# Substitutions in a minibinder against a halobacterial output domain

The target was a halobacterial output domain-containing protein from Haloarculaceae.

Target sequence: MHTAPDASSTTPDLSTTLEKTDSVAETVVRAVAAVEDDPIEALPPLTTAVDPDALAALFGSETVGHVSFTYYGHTVVVSSSDDIAVY

Starting minibinder: GYFSDFPGKYKVKLDIDEDYISAYTEDEDGNYIDASFDKKKAKRFVIPGPADQSFAILTLISDDEYELSFNGYTYIVDKDDLEDVIKELLFAQ

In silico complex, binder last:
């Protein structure tokens, strides 16, 4: 089984819902920067961890699932249901 | 243990079965990307490549047939060939 969350998974450091007008890439970067209490400019570009267009493709009709990846020392989970969690 | 289906920079595992499509890559430092999608509830699946690489979109056409979109090109792929085609397009070094 790949890294699908289970009922015993830990609570994320930050959890947020993607707003309709927000870029998923910008939201991930802001969320991780907030968890680290760093300015956004201090973080590496998201593309070093995952193709941001792949994350954006999660949000469309007829996709049900999630992408989990390592970014700036955190596990980030992006769900097709517009939820973003940073662990 | 790591999953390893390719020699080179990445450990890669593709699981394409009746219920799920999932793709996992891990680099030498333990950084990973893992995607998982429910085939019973959806027709469209996002398969990311390794970091700073492109991705593919799979669309379920019928029980045995998928449309794969990658870098502006479209392929029609039977389910039995799907894993090999994805590995060649996204994960070959």
């Amino acid at each position: 089984m790949h890294t699908a969350p289970d009922a015993s998974s830990t609570t994320p450091d930050l959890s947020t819902t993607l707003e309709k007008t927000d870029s998923v890439a910008e939201t991930v970067v802001r969320a991780v920067a907030a968890v680290e209490d760093d300015p956004i400019e201090a973080l590496p570009p998201l593309t070093t961890a995952v193709d941001p267009d792949a994350l954006a493709a999660l949000f469309g009709s007829e996709t049900v699932g999630h992408v989990s990846f390592t970014y700036y020392g955190h596990t980030v989970v992006v769900s097709s249901s517009d939820d973003i969690a940073v662990y | 243990g790591y999953f390893s289906d390719f020699p080179g920079k990445y450990k890669v595992k593709l699981d394409i079965d009746e219920d799920y499509i999932s793709a996992y890559t891990e680099d030498e430092d333990g950084n990973y990307i893992d995607a998982s999608f429910d085939k019973k509830k959806a027709k469209r699946f996002v398969i990311p490549g390794p970091a700073d690489q492109s991705f593919a979109i799979l669309t379920l056409i019928s029980d045995d047939e998928y449309e794969l979109s990658f870098n502006g090109y479209t392929y029609i792929v039977d389910k039995d060939d799907l894993e090999d085609v994805i590995k060649e397009l996204l994960f070959a070094q």

All structures and outcomes were computed rather than measured, with each effect on binding inferred from a model of the complex and an assessment of its interface.

## The paired strand and its neighbor

The double mutant A35G/R44H came out far behind the starting design in the prediction, and it could not be placed on the target with confidence. In the starting design, Arg44 of the binder's fourth strand lay against target Glu62 and hydrogen-bonded to the backbone of Ala57, while its own backbone bonded to Glu62 and Thr63. Ala35, in the third strand, only grazed target His66 and Val67. Histidine lacks the reach of arginine and is mostly uncharged, and glycine tends to destabilize a β-strand. Either substitution could have been responsible, and neither was kept.

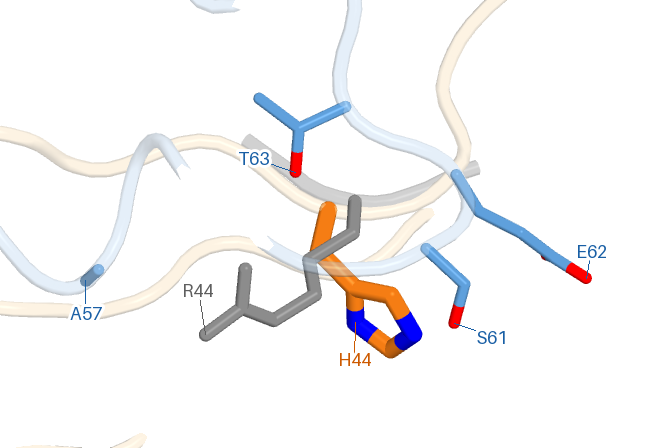
R44H, overlaid on the starting design's pose near target Ala57, Ser61, Glu62 and Thr63, with the old side chain in gray, the new one in orange and the target's residues in blue. Each close-up shows one of several predicted models, with close polar atoms joined by dashes; the text follows the consensus of the predictions, so the two can differ.

D34E gave a better predicted binder and became the parent, the design on which further substitutions were made. Binder Asp34 had bonded to target Ser68 through the backbone alone, as part of the pairing between the binder's third strand and a target strand. Glu34 preserved that pairing and added a hydrogen bond to target His66. The extra methylene probably brought the carboxylate within reach of the histidine, and glutamate is also generally more at home in a strand than aspartate. The gain came despite small losses elsewhere, including the hydrogen bond from binder Tyr32 to target Ser68.

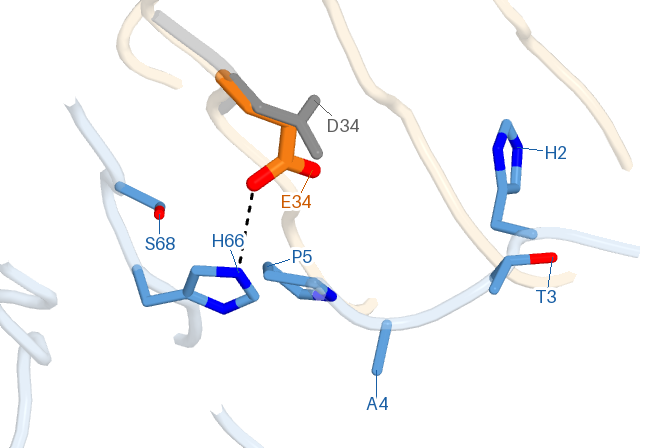
D34E, shown with target His66 and Ser68 and the N-terminal residues His2 to Pro5.

The substitution I33L was computed to be unfavorable and was dropped. Isoleucine and leucine both rested against target Val50 from this third-strand position, so the direct contact did not explain the difference. Nearby, binder Asn31 exchanged its hydrogen bond to target Thr70 for simple packing, and Tyr32 no longer packed against that threonine. The β-branched isoleucine may have held this end of the strand in a better shape for pairing.

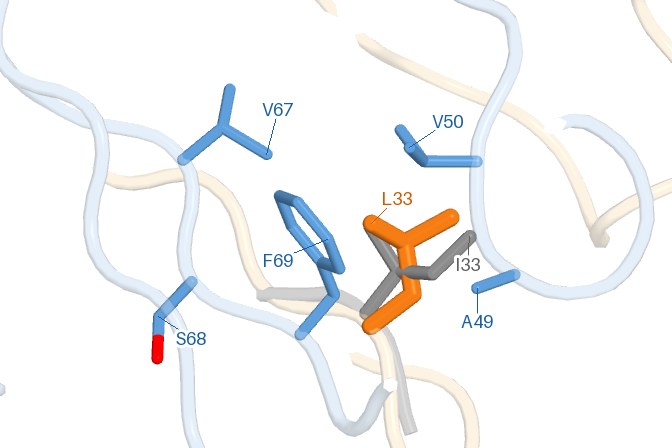
I33L, shown with target Ala49, Val50, Val67, Ser68 and Phe69.

With Y32H, predicted binding was essentially unchanged, and the parent was retained. Binder Tyr32 had lain across target Ser68, Phe69 and Thr70 and hydrogen-bonded to Thr75. His32 maintained the backbone pairing with Thr70, packed against Ser68, Phe69 and Thr75, and formed hydrogen bonds to Ser68 and Thr70, while binder Asn31 lost its bond to Thr70. This patch of small hydroxyl-bearing residues apparently accepted either ring, with no particular need for the tyrosine's bond to Thr75.

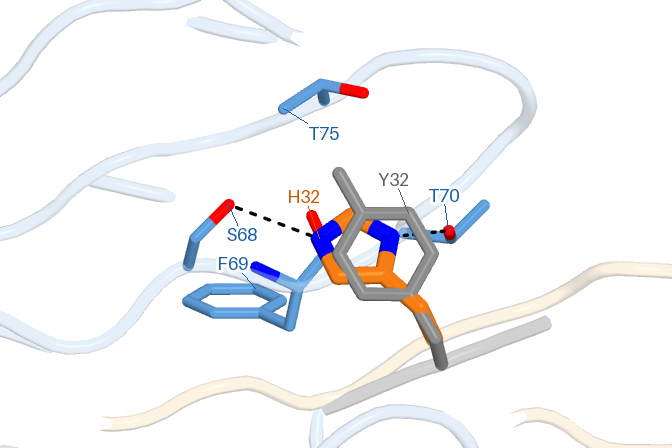
Y32H, shown with target Ser68, Phe69, Thr70 and Thr75.

## The loop facing target Asp51

The Q53L mutant was a much poorer predicted binder than the parent and was discarded. Binder residue 53 sat in a loop and made only glancing contact with target Asp51, whether it was glutamine or leucine. Farther away, the hydrogen bond from binder Asn31 to target Thr70 disappeared, as did the contact between Tyr32 and target Phe69. These changes offered little explanation for so large an effect. An exposed leucine may have altered the conformation of the loop, but that remained conjecture.

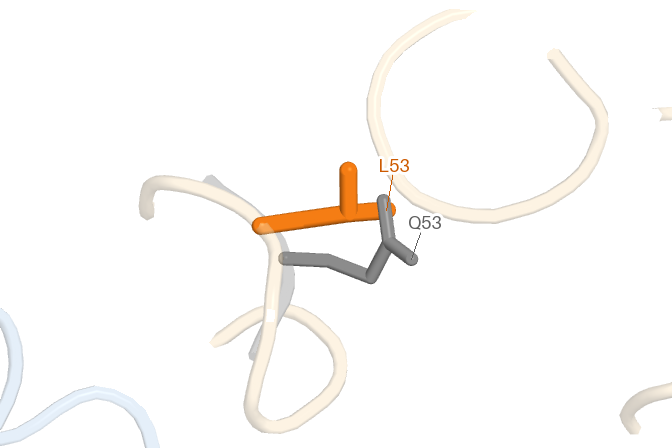
Q53L, with no target residue near enough to be drawn.

F55H came out ahead in the prediction and was carried forward. Binder Phe55, in the same loop, had rested on target Asp51 and on Asp53, Ala54 and Ala57 of the adjoining helix. His55 retained the helix contacts and hydrogen-bonded to Asp51, including through its own backbone. Binder Arg44 also regained its backbone bond to target Thr63, and Pro48 its contact with target Val67. Because the site combined small nonpolar residues with carboxylates, it plausibly suited a ring with some polar character, able to cover the alanines without setting a purely hydrocarbon surface against the acids.

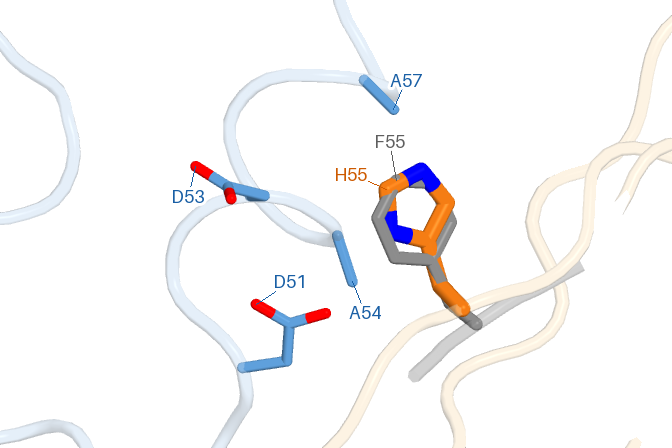
F55H, shown with target Asp51, Asp53, Ala54 and Ala57.

## The third strand and flanking loops

N31D/A35R was computed to be strongly unfavorable, yielded no reliable model of the complex, and was not retained. In the parent, binder Asn31 made only marginal contact with target Thr70, and Ala35 with His66 and Val67. Sparse contact need not mean spare room: Ala35 sat in the middle of the paired strand, where a long, charged arginine might have been hard to accommodate. Asp31, meanwhile, added negative charge facing an already acidic target. The two effects could not be separated.

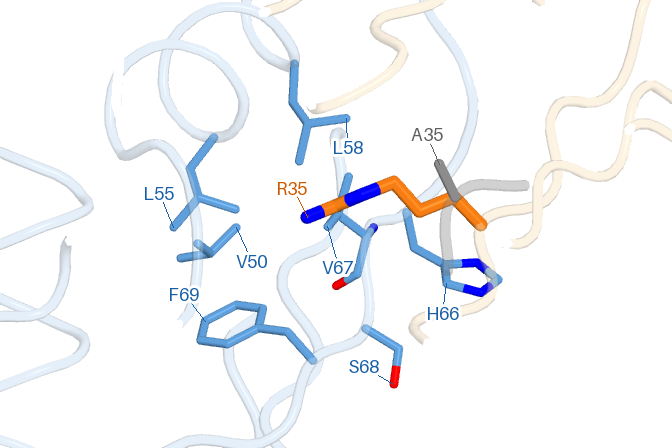
A35R, overlaid on the parent's pose among target Val50, Leu55, Leu58, His66, Val67, Ser68 and Phe69.

D38Y fell behind the parent in the prediction and was set aside. Binder Asp38, toward the end of the third strand, had both paired with the backbone of target Val64 and packed against that residue. Tyr38 kept the backbone bond but lost the packing, so the larger side chain added no useful surface. The following segment of the binder also shifted: Lys43 came into contact with target Glu62, whereas Ala42 and Arg44 no longer packed there, and Arg44 lost its backbone bond to Thr63. The short aspartate may have better supported the turn that presented these residues to the target loop.

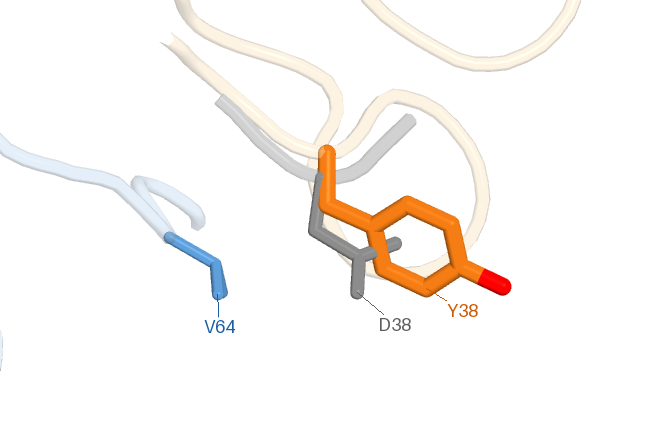
D38Y, shown with target Val64.

Combining A35W/A51D produced a far poorer predicted binder with no dependable pose, and the parent stood. Binder Ala51 had nestled against target Thr47's neighbors Thr48, Ala49 and Val50, and paired with the backbone of target Asp51. An aspartate there would bring a charge to a largely nonpolar patch, close to another carboxylate. Tryptophan, in turn, would place the bulkiest side chain where Ala35 had just brushed target His66 and Val67. Both were plausible liabilities, and this mutant did not distinguish between them.

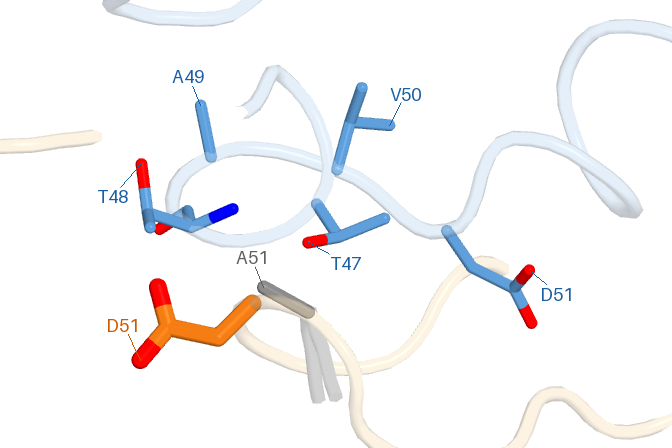
A51D, shown with target Thr47, Thr48, Ala49, Val50 and Asp51.

The single substitution F37I put the design far behind in the prediction, leaving its placement on the target uncertain, and was rejected. From the third strand, binder Phe37 had contacted target Leu58, Thr63 and Gly65, bridging the helix, loop and strand. A glycine leaves a hollow that a flat aromatic ring can cover closely. Isoleucine is also hydrophobic, but it is shorter and branches near the backbone, so shape and reach probably mattered here beyond hydrophobicity alone.

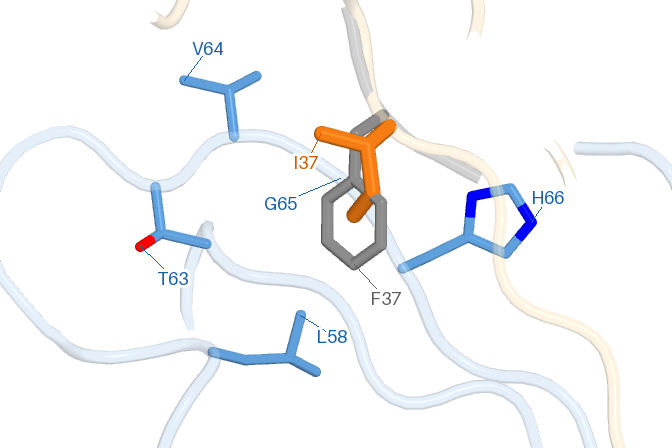
F37I, shown with target Leu58, Thr63, Val64, Gly65 and His66.

For E34L, the computed effect was strongly unfavorable, so glutamate was kept. Binder Leu34 still paired with the backbone of target Ser68 but could not reproduce the hydrogen bond to His66. A new salt bridge between binder Lys43 and target Glu62 did not compensate, and Ala42 lost its contact with that glutamate. Taken with the earlier aspartate, the result suggested that position 34 called for a polar group on a side chain long enough to reach the histidine.

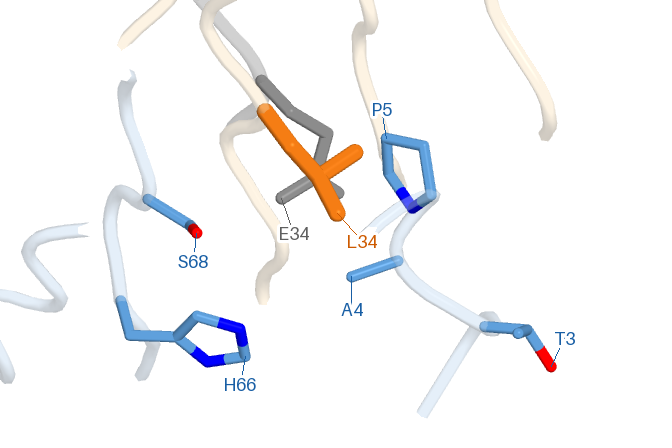
E34L, shown with target Thr3, Ala4, Pro5, His66 and Ser68.

The F37Q/S54G mutant came out well behind in the prediction, by a large margin, and went no further. Binder Gln37 touched only target Thr63, giving up the contacts that phenylalanine had made with Leu58 and Gly65. The bond from binder Glu34 to target His66 was also lost, along with the contacts of Ala42 with target Glu62 and Val64. Binder residue 54 merely skimmed target Asp51 as either serine or glycine. In view of F37I, removal of the ring was the likelier cause, although added loop flexibility from glycine may have contributed.

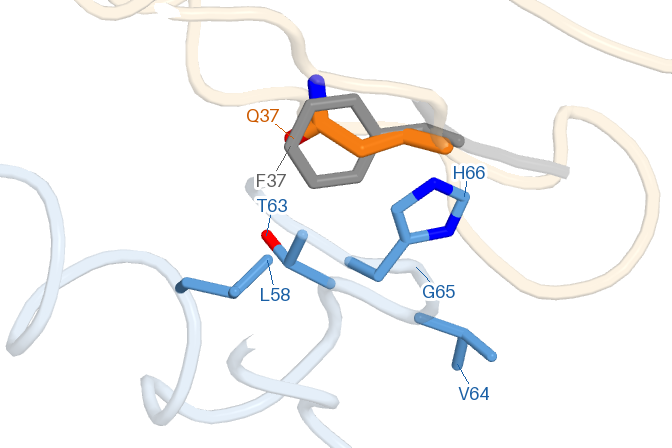
F37Q, shown with target Leu58, Thr63, Val64, Gly65 and His66.

## The strand edge and the helix face

Y32F/A51P was computed to be favorable, and both substitutions passed into the new parent. Binder Phe32 kept the contacts with target Ser68 and Phe69 and the backbone pairing with Thr70. It replaced the tyrosine's hydrogen bond to Thr75 with packing and gained a further backbone bond to Thr70. Binder Pro51 made the same contacts as alanine, against target Thr48, Ala49 and Val50 and the backbone of Asp51. Proline may have stiffened the loop in its bound shape, or phenylalanine may have seated the strand better. Neither was tested alone, so the improvement belonged to the pair.

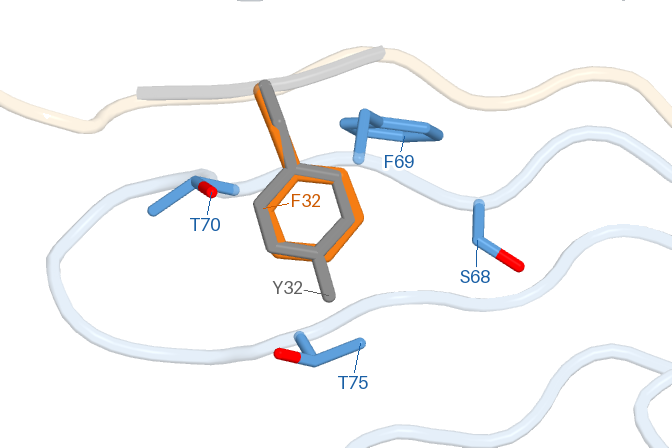
Y32F, shown with target Ser68, Phe69, Thr70 and Thr75.

V46E made for a much poorer predicted binder and was abandoned. Binder Val46, in the fourth strand, had sat against Ala54 and Ala57 on the target helix, whereas Glu46 reached only Ala57. Packing was also lost between binder Phe32 and target Thr75, Phe37 and Gly65, and Ala42 and Glu62. The alanines offered no partner for a carboxylate, and the cost of shielding that charge from water probably disturbed the fit well beyond the site itself.

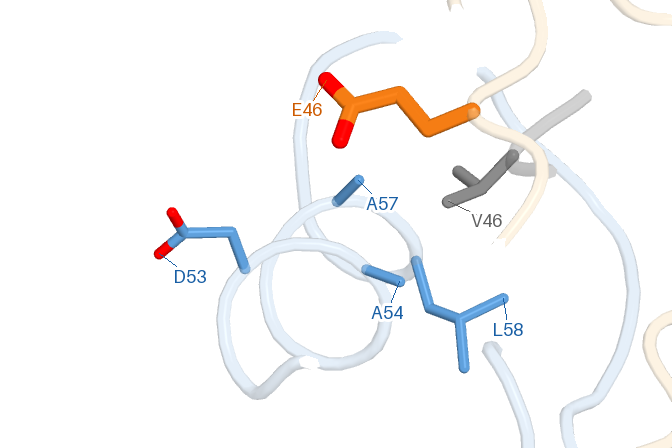
V46E, shown with target Asp53, Ala54, Ala57 and Leu58.

The H55Y mutant finished about level with the parent in the prediction, and histidine stayed. Binder Tyr55 covered target Asp53, Ala54 and Ala57 as before but made no hydrogen bond to Asp51. Elsewhere, binder Val46 gained contact with target Leu58 and Asn31 a hydrogen bond to Thr70, while Phe32 traded packing against Thr75 for Thr70. The histidine's bonds to Asp51 thus appeared dispensable, perhaps because these gains offset them or because tyrosine also offered a partly polar ring.

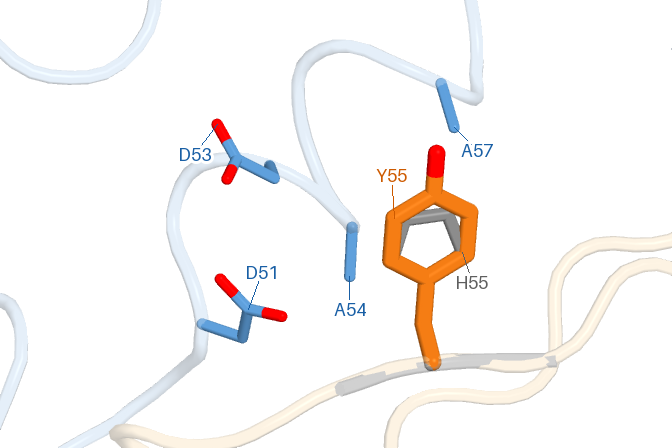
H55Y, shown with target Asp51, Asp53, Ala54 and Ala57.

The reversion H55F was computed to be unfavorable and was not adopted. Binder Phe55 lay against target Asp51, Asp53, Ala54 and Ala57 without the hydrogen bonds to Asp51. Among other shifts, binder Arg44 lost its backbone bond to target Thr63 and Pro48 its contact with Ala54, although Glu34 gained a bond to Ser68. Histidine was therefore preferred to phenylalanine in both backgrounds. Since tyrosine matched it, the preference seemed to be for a ring bearing a polar group rather than for one specific bond.

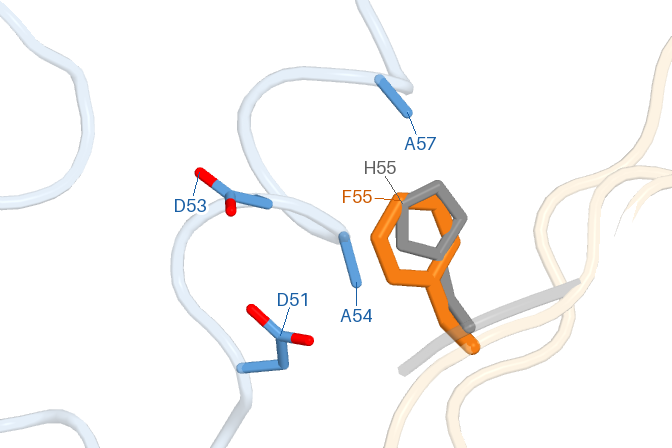
H55F, shown with target Asp51, Asp53, Ala54 and Ala57.

## The interface as a whole

The best design overall was Y32F/D34E/A51P/F55H. It was a far better predicted binder than the starting design, and its interface was modelled with confidence.

Final minibinder: GYFSDFPGKYKVKLDIDEDYISAYTEDEDGNFIEASFDKKKAKRFVIPGPPDQSHAILTLISDDEYELSFNGYTYIVDKDDLEDVIKELLFAQ

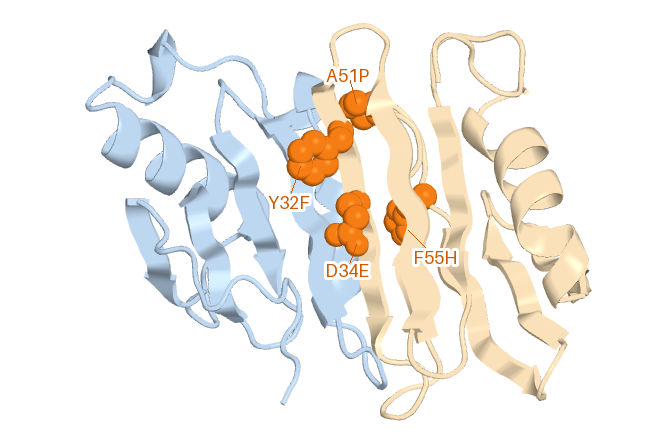
The whole final complex, with the target in pale blue, the binder in pale orange and the side chains that differ from the start as orange spheres.

The predictions favored a binder strand paired along the target's edge, with residues 32, 34, 36 and 38 bonded to the backbone of target Thr70, Ser68, His66 and Val64. On that strand they favored a ring at 32, isoleucine at 33 against target Val50, glutamate at 34 reaching His66, phenylalanine at 37 over Leu58 and Gly65, and a compact aspartate at 38. The target's helical face was best met by nonpolar Val46 and a polar ring, histidine or tyrosine, at 55. Binder Arg44 engaged the target's Glu62 loop, and alanine or proline at 51 fitted against Thr48 to Val50, although neither position was varied alone.

The largest predicted penalties followed loss of the ring at 37, leucine at 34 or 53, and a negative charge at 46. Leucine at 33, tyrosine at 38 and phenylalanine at 55 were also disfavored. Every mutant that replaced Ala35 was computed to be much poorer, but each carried a second substitution, so keeping alanine there remained a precaution rather than a demonstrated requirement.